# Side-chain swaps in a minibinder against coenzyme PQQ synthesis D

The binder covers a surface of coenzyme PQQ synthesis D from Cytophagales that is built mainly from β-strands, with a helix alongside. This surface offers exposed backbone for hydrogen bonding and a spread of nonpolar side chains. The 80-residue minibinder meets it with one strand and two helices.

Target sequence: MKYQLTSEQISSKVAGETVILNHNKGAYYGLDEVGVLIWDTLEQGPQTIEALCEVVTNEYEVDPGDCQSDIDALLQELISEGLVETIQ

Starting binder sequence: SNEPMERYQFDIPPPATALERAMILVKSIVAVLQKKYGPLSEKTQEEIVNYGVKVIEYKAGGKGLEKKKKILEKYIKKLQ

All structures and binding changes here are computed predictions, not measurements. Each trial alters the parent sequence, meaning the best design so far, and is compared with it.

## Trial 1: Ile29 to Thr

The Ile29 to Thr variant is predicted to bind less strongly than the parent sequence. In the binder's first helix, Ile29 rests against target Tyr28. The smaller, polar threonine hydrogen-bonds to that residue but gives up the packing, and binder Gln9 and Phe10 lose their hydrogen bonds to target Gly26. Nonpolar cover for the tyrosine ring probably matters, and Ile29 stays.

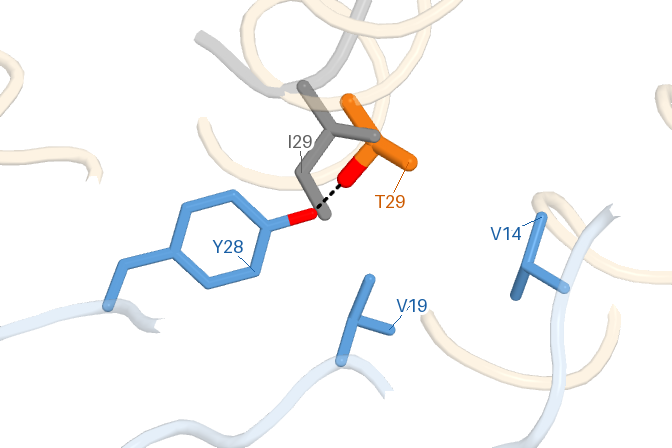
Ile29 to Thr, with the old side chain in gray, the new one in orange, and target Val14, Val19 and Tyr28 in blue. Throughout, dashed lines are the polar contacts of just the one model drawn; the text follows the consensus of the predictions, so the two can differ.

## Trial 2: Thr44 to Phe

For Thr44 to Phe, the model predicts severely impaired binding. Thr44, in the binder's second helix, only grazes target Val14 and Ala15. Phenylalanine presses against Ala15, but packing is lost between binder Ile48 and target Val14, and between binder Tyr37 and target Glu17. The ring may wedge its neighbors away, and the swap is dropped.

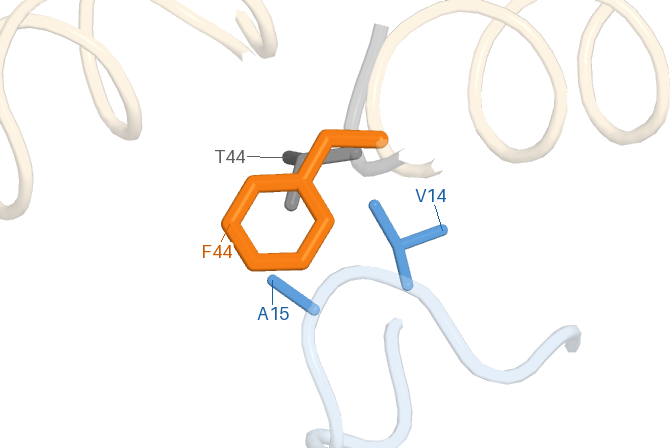
Thr44 to Phe, with target Val14 and Ala15.

## Trial 3: Leu25 to Ile

The predicted affinity of the Leu25 to Ile variant is far lower than that of the parent sequence. Leu25, in the first helix, lies against target Tyr28. With isoleucine the binder cannot be placed reliably, so there are no new contacts to interpret. Branching close to the backbone may fit this helical site poorly. Leucine is retained.

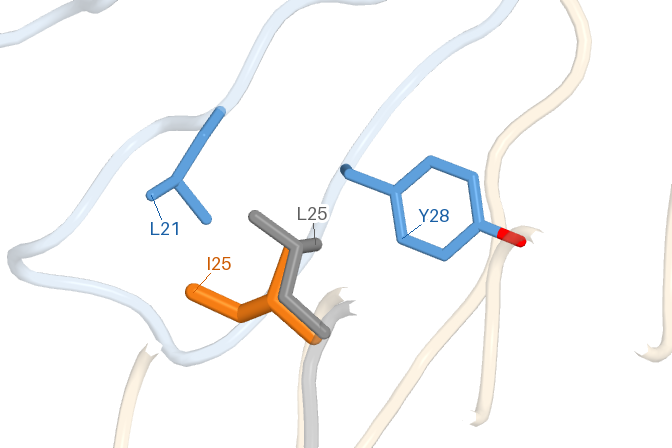
Leu25 to Ile, with target Leu21 and Tyr28.

## Trial 4: Leu33 to Phe

Bearing Leu33 to Phe, the binder is expected to bind more strongly. From the first helix, leucine scarcely reaches target Val14, Ala15 and Glu17. Phenylalanine settles against these residues and also meets target Val19, suggesting that its broad ring fills space that leucine leaves open. This variant becomes the parent sequence.

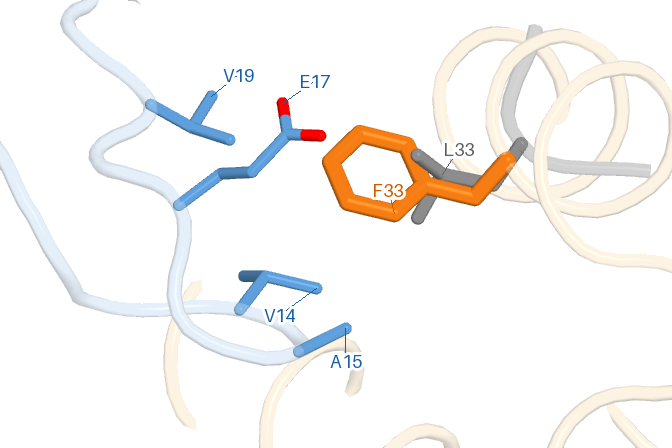
Leu33 to Phe, with target Val14, Ala15, Glu17 and Val19.

## Trial 5: Phe10 to Leu

In silico, Phe10 to Leu should raise affinity. In the loop after the binder's strand, leucine keeps the backbone hydrogen bond to target Gly26 and the packing against Gly26, Ala27 and Tyr28, but lacks the ring's contact with target Leu21.

Elsewhere, binder Tyr51 gains a hydrogen bond to the backbone of target Val19, while binder Asp11 and Arg21 lose contacts with target Gly26 and His23, respectively. These mixed changes offer no clear explanation, though a slimmer side chain may seat more easily. Leu10 is carried forward.

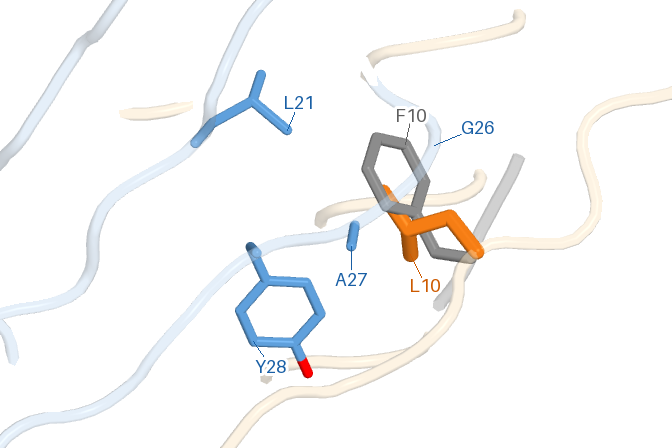
Phe10 to Leu, with target Leu21, Gly26, Ala27 and Tyr28.

## Trial 6: Tyr58 to Arg

In the model, the Tyr58 to Arg variant seems to bind about as strongly as the parent sequence. Tyr58, in the second helix, touches target Ile10 and His23 and hydrogen-bonds to His23 and the Ser7 backbone. Arginine keeps the Ile10 contact and bonds instead to the backbone of target Gln9, which may compensate. Tyr58 remains.

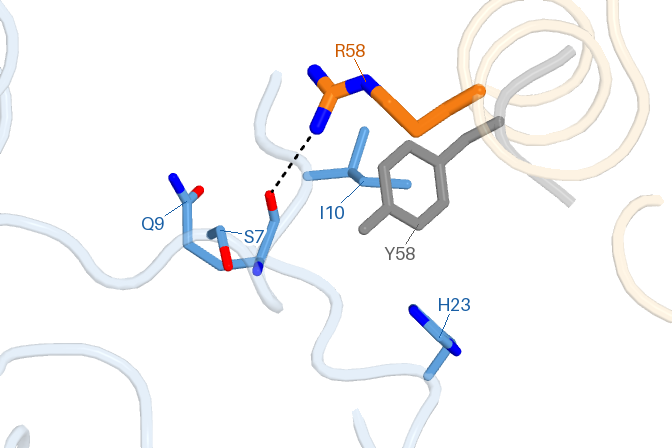
Tyr58 to Arg, with target Ser7, Gln9, Ile10 and His23.

## Trial 7: Lys59 to Asn

For Lys59 to Asn, computed binding is essentially unaltered. Lysine at this second-helix position only brushes target His23. Asparagine forms a hydrogen bond to the histidine, but binder Tyr58 loses its own, so the changes plausibly cancel. The swap is not kept.

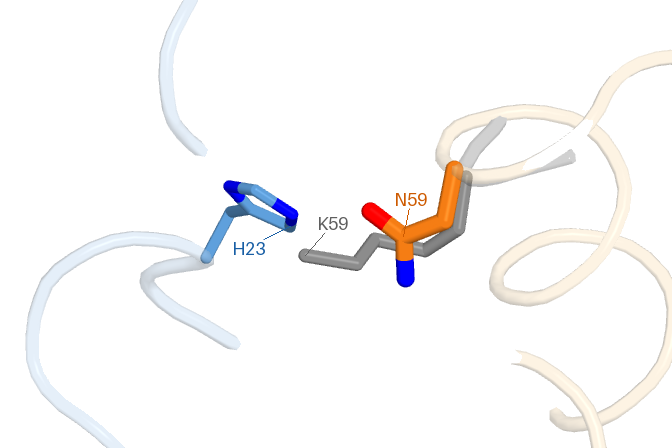
Lys59 to Asn, with target His23.

## Trial 8: Tyr8 to Glu

The modelled affinity of the Tyr8 to Glu variant is about that of the parent sequence. Either residue in the binder's strand lies against target Tyr28 and pairs with its backbone, an interaction that needs no aromatic ring. Binder Gln9 adds a hydrogen bond to the backbone of target Lys25 without evident benefit. Tyr8 stays.

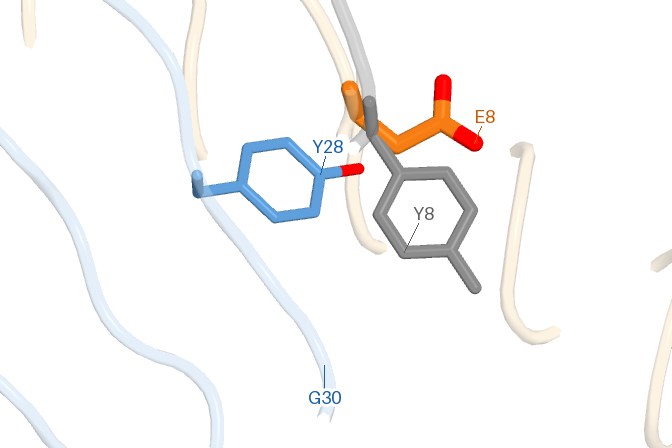
Tyr8 to Glu, with target Tyr28 and Gly30.

## Trial 9: Leu10 to Tyr

Carrying Leu10 to Tyr, the binder is predicted to bind less strongly. Tyrosine preserves leucine's contacts and reaches target Leu21, as phenylalanine does, while binder Tyr58 loses its hydrogen bonds to target Ser7 and His23. Both aromatic residues thus rank below leucine, perhaps because a ring here shifts how the binder sits. Leu10 is retained.

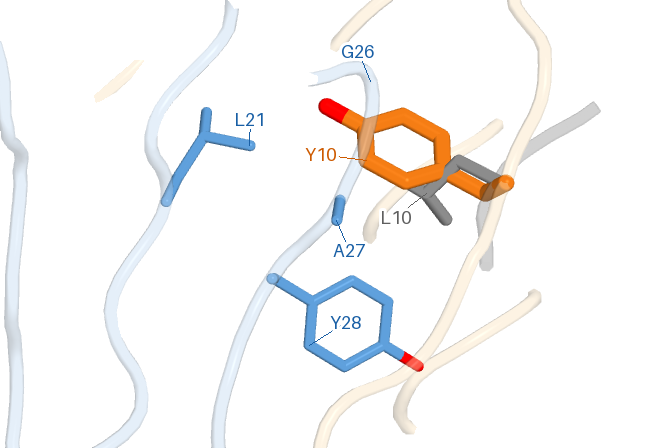
Leu10 to Tyr, with target Leu21, Gly26, Ala27 and Tyr28.

## Trial 10: Leu10 to Met

By computation, Leu10 to Met should leave affinity about the same. Methionine reproduces leucine's backbone bond to target Gly26 and its contacts with Gly26, Ala27 and Tyr28. This supports a preference for a nonpolar side chain without a ring. The parent sequence is unchanged.

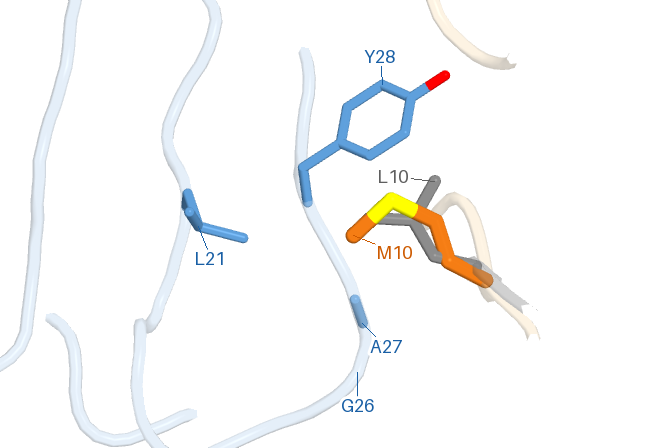
Leu10 to Met, with target Leu21, Gly26, Ala27 and Tyr28.

## Trial 11: Tyr37 to Ile

The Tyr37 to Ile variant is predicted to bind about as strongly as the parent sequence. Tyr37, in the first helix, leans on target Glu17 and hydrogen-bonds to it, whereas isoleucine merely skims target Ala15. The lost interactions may be worth little because water competes well for a surface carboxylate. Tyr37 remains.

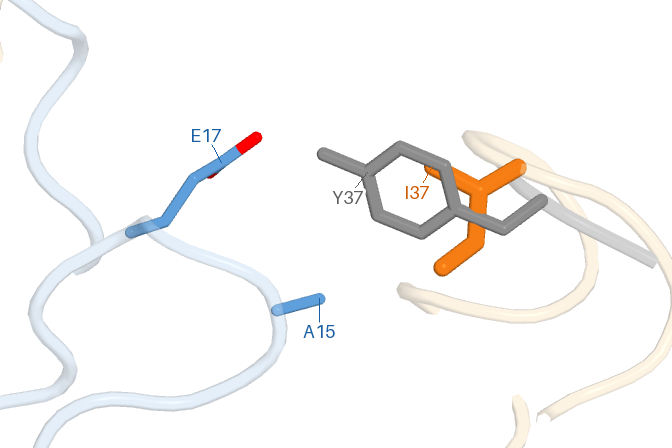
Tyr37 to Ile, with target Ala15 and Glu17.

## Trial 12: Tyr51 to Phe and Lys59 to Leu

For Tyr51 to Phe together with Lys59 to Leu, the model predicts improved binding. Both sit in the second helix. Phe51 gives up tyrosine's hydrogen bonds to the backbone of target Ile10, Val19 and Leu21, but still covers target Ile10, Ser11, Ser12 and Val19 and now meets Ile20. Leu59 rests against target His23, which lysine hardly reaches.

Meanwhile, binder Tyr58 loses its hydrogen bonds to target Ser7 and His23, and binder Leu10 loses its packing against target Gly26. Better nonpolar contact may outweigh these losses, but neither swap can be credited alone. Both enter the parent sequence.

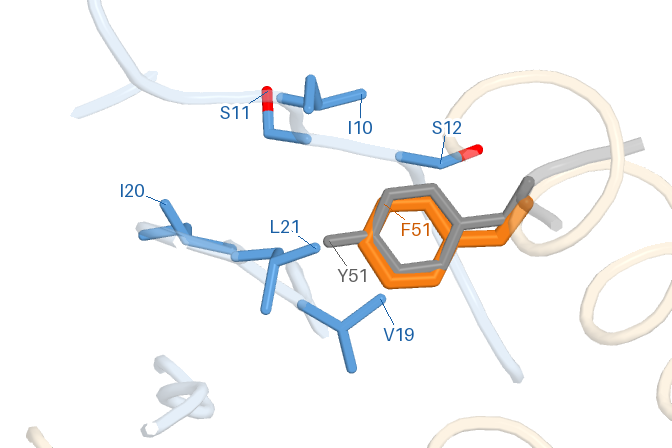
Tyr51 to Phe, with target Ile10, Ser11, Ser12, Val19, Ile20 and Leu21.

## Trial 13: Ile48 to Val

The computed affinity of the Ile48 to Val variant roughly matches that of the parent sequence. Both side chains reach target Val14 from the second helix, so isoleucine's extra carbon appears dispensable. Ile48 stays.

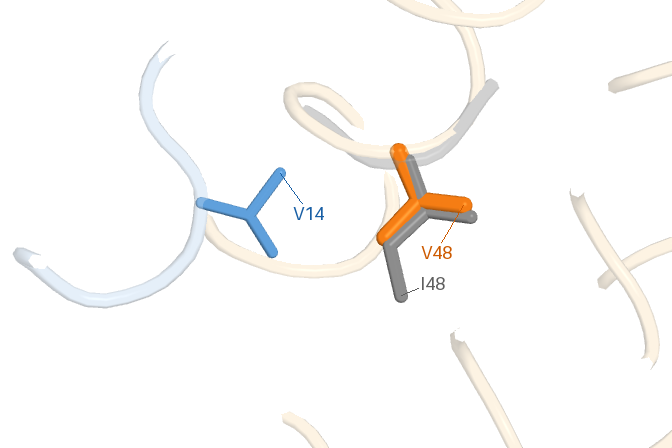
Ile48 to Val, with target Val14.

## Trial 14: Pro4 to Lys

With Pro4 to Lys, the binder is expected to bind with much the same strength. Just before the binder's strand, Pro4 makes a backbone hydrogen bond with target Asp32 and sits against target Leu74. Lysine has only glancing contact with target Gly30, Leu31, Leu74 and Glu77. This edge position seems to contribute little, and proline is retained.

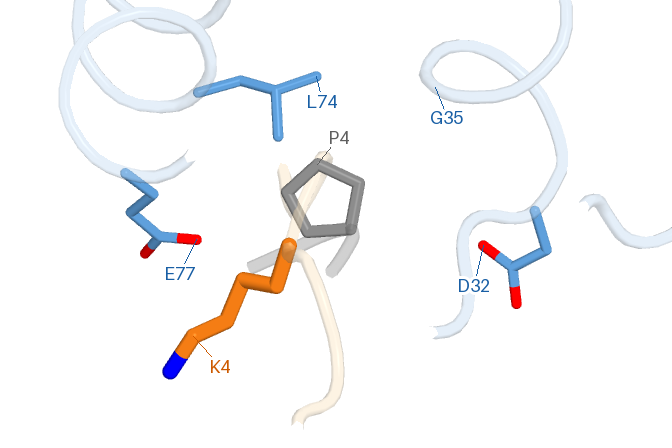
Pro4 to Lys, with target Asp32, Gly35, Leu74 and Glu77.

## Trial 15: Tyr37 to Phe and Glu47 to Phe

In silico, Tyr37 to Phe combined with Glu47 to Phe should lower affinity sharply. Phe37 stays against target Glu17 but cannot hydrogen-bond to it. In the second helix, Phe47 keeps glutamate's contact with target Val14 but replaces a hydrogen bond to the Ala15 backbone with packing.

Other contacts rearrange. Binder Phe33 loses target Ala15 as binder Thr44 gains it, and binder Phe51 loses target Ile20. Binder Leu10 trades target Ala27 for Gly26, and binder Leu25 gains target Leu21. Since position 37 tolerates losing its hydrogen bond in trial 11, crowding by Phe47 is a plausible cause, though neither swap is tested alone. Both are dropped.

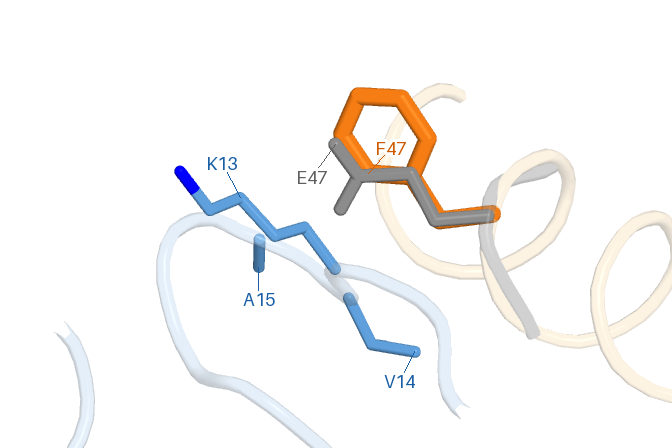
Glu47 to Phe, with target Lys13, Val14 and Ala15.

## Trial 16: Leu25 to Met

As modelled, the Leu25 to Met variant seems to bind about as strongly as the parent sequence. Methionine exchanges contact with target Tyr28 for contact with target Leu21. Like leucine and unlike isoleucine, it has no branch at the β-carbon, which may explain why it is tolerated. Leu25 remains.

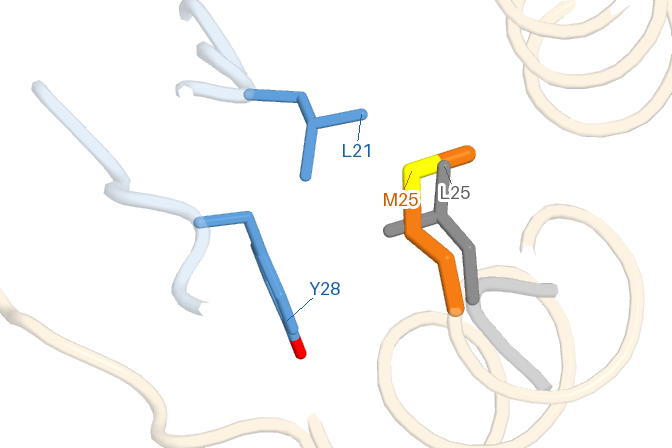
Leu25 to Met, with target Leu21 and Tyr28.

## Trial 17: Glu47 to Gln

For Glu47 to Gln, predicted binding is effectively unaltered. Glutamine preserves both the contact with target Val14 and the hydrogen bond to the Ala15 backbone. Shape and polarity therefore seem more important here than charge. The parent sequence keeps Glu47.

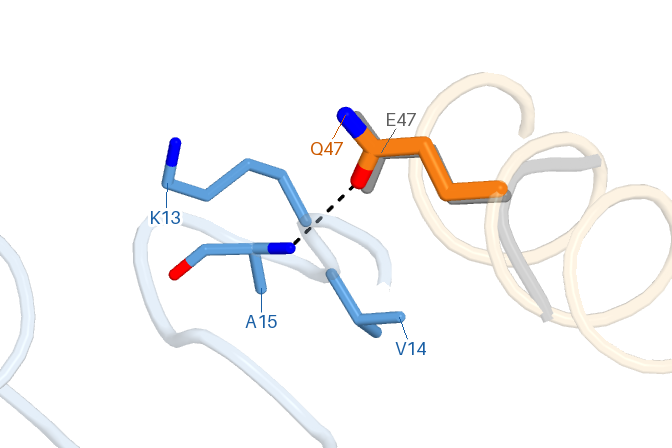
Glu47 to Gln, with target Lys13, Val14 and Ala15.

## Trial 18: Arg7 to Lys

The expected affinity of the Arg7 to Lys variant is about that of the parent sequence. From the binder's strand, either residue lies across target Ala27 and Tyr29 and forms a salt bridge with target Glu81. Lysine adds packing against Glu81, while binder Gln9 loses its bond to target Gly26 and binder Leu10 its contact with Ala27. Either long, positive side chain appears adequate, and Arg7 stays.

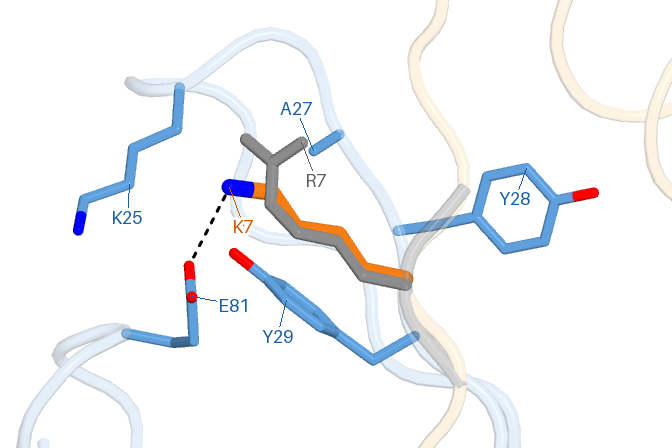
Arg7 to Lys, with target Lys25, Ala27, Tyr28, Tyr29 and Glu81.

## Trial 19: Glu6 to Leu

By computation, Glu6 to Leu should not appreciably alter affinity. This strand position pairs with target Gly30 through its backbone, which leucine does equally well. Binder Leu10 regains packing against target Gly26 to no evident effect. The swap is not kept.

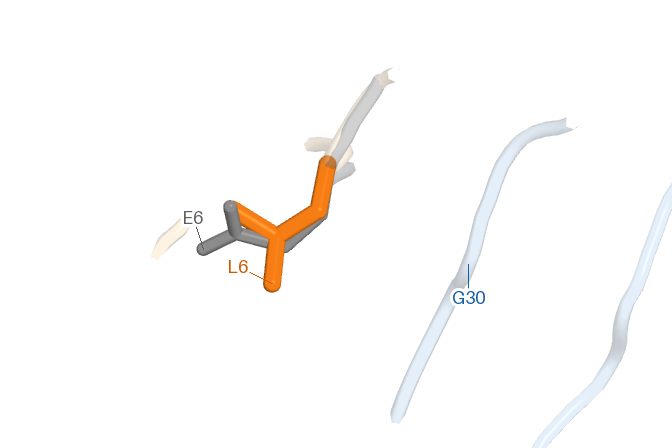
Glu6 to Leu, with target Gly30.

## The resulting design

The best design is the variant from trial 12, which carries Phe10 to Leu, Leu33 to Phe, Tyr51 to Phe and Lys59 to Leu. Its predicted binding is far better than that of the starting sequence, and its interface is modelled with confidence.

Final binder sequence: SNEPMERYQLDIPPPATALERAMILVKSIVAVFQKKYGPLSEKTQEEIVNFGVKVIEYLAGGKGLEKKKKILEKYIKKLQ

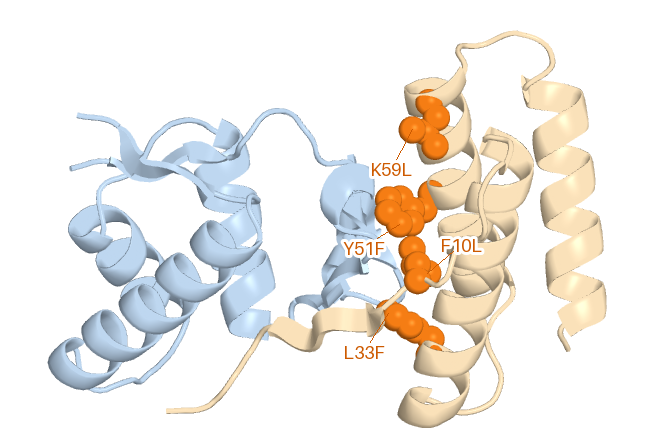
The whole final complex, with the target in pale blue, the binder in pale orange, and side chains that differ from the start as orange spheres.

## What this target wants from a binder

The predictions favor a binder strand and flanking loops that pair with the backbone of target Gly26, Tyr28, Gly30 and Asp32. Binder positions 4, 6 and 8 each tolerate a very different side chain. Binder Met5, never varied, lies against target Tyr29, Leu31, Glu77 and Leu78, and either arginine or lysine at position 7 reaches target Glu81.

Around target Tyr28, they favor nonpolar binder residues of particular shapes: leucine or methionine at 10 and 25, and isoleucine at 29. Across the neighboring target strands, they favor binder Phe33 over target Val14 and Val19, and the combination of Phe51 over target Ile10 and Val19 with Leu59 against target His23. Glutamate or glutamine suits binder position 47, and isoleucine or valine suits 48.

The predictions argue against aromatic rings at binder position 10, isoleucine at 25, threonine at 29, and phenylalanine at 44 or at 37 and 47 together. Added bulk appears to help where it fills open space, and to hurt where it displaces neighboring contacts around target Val14 and Ala15.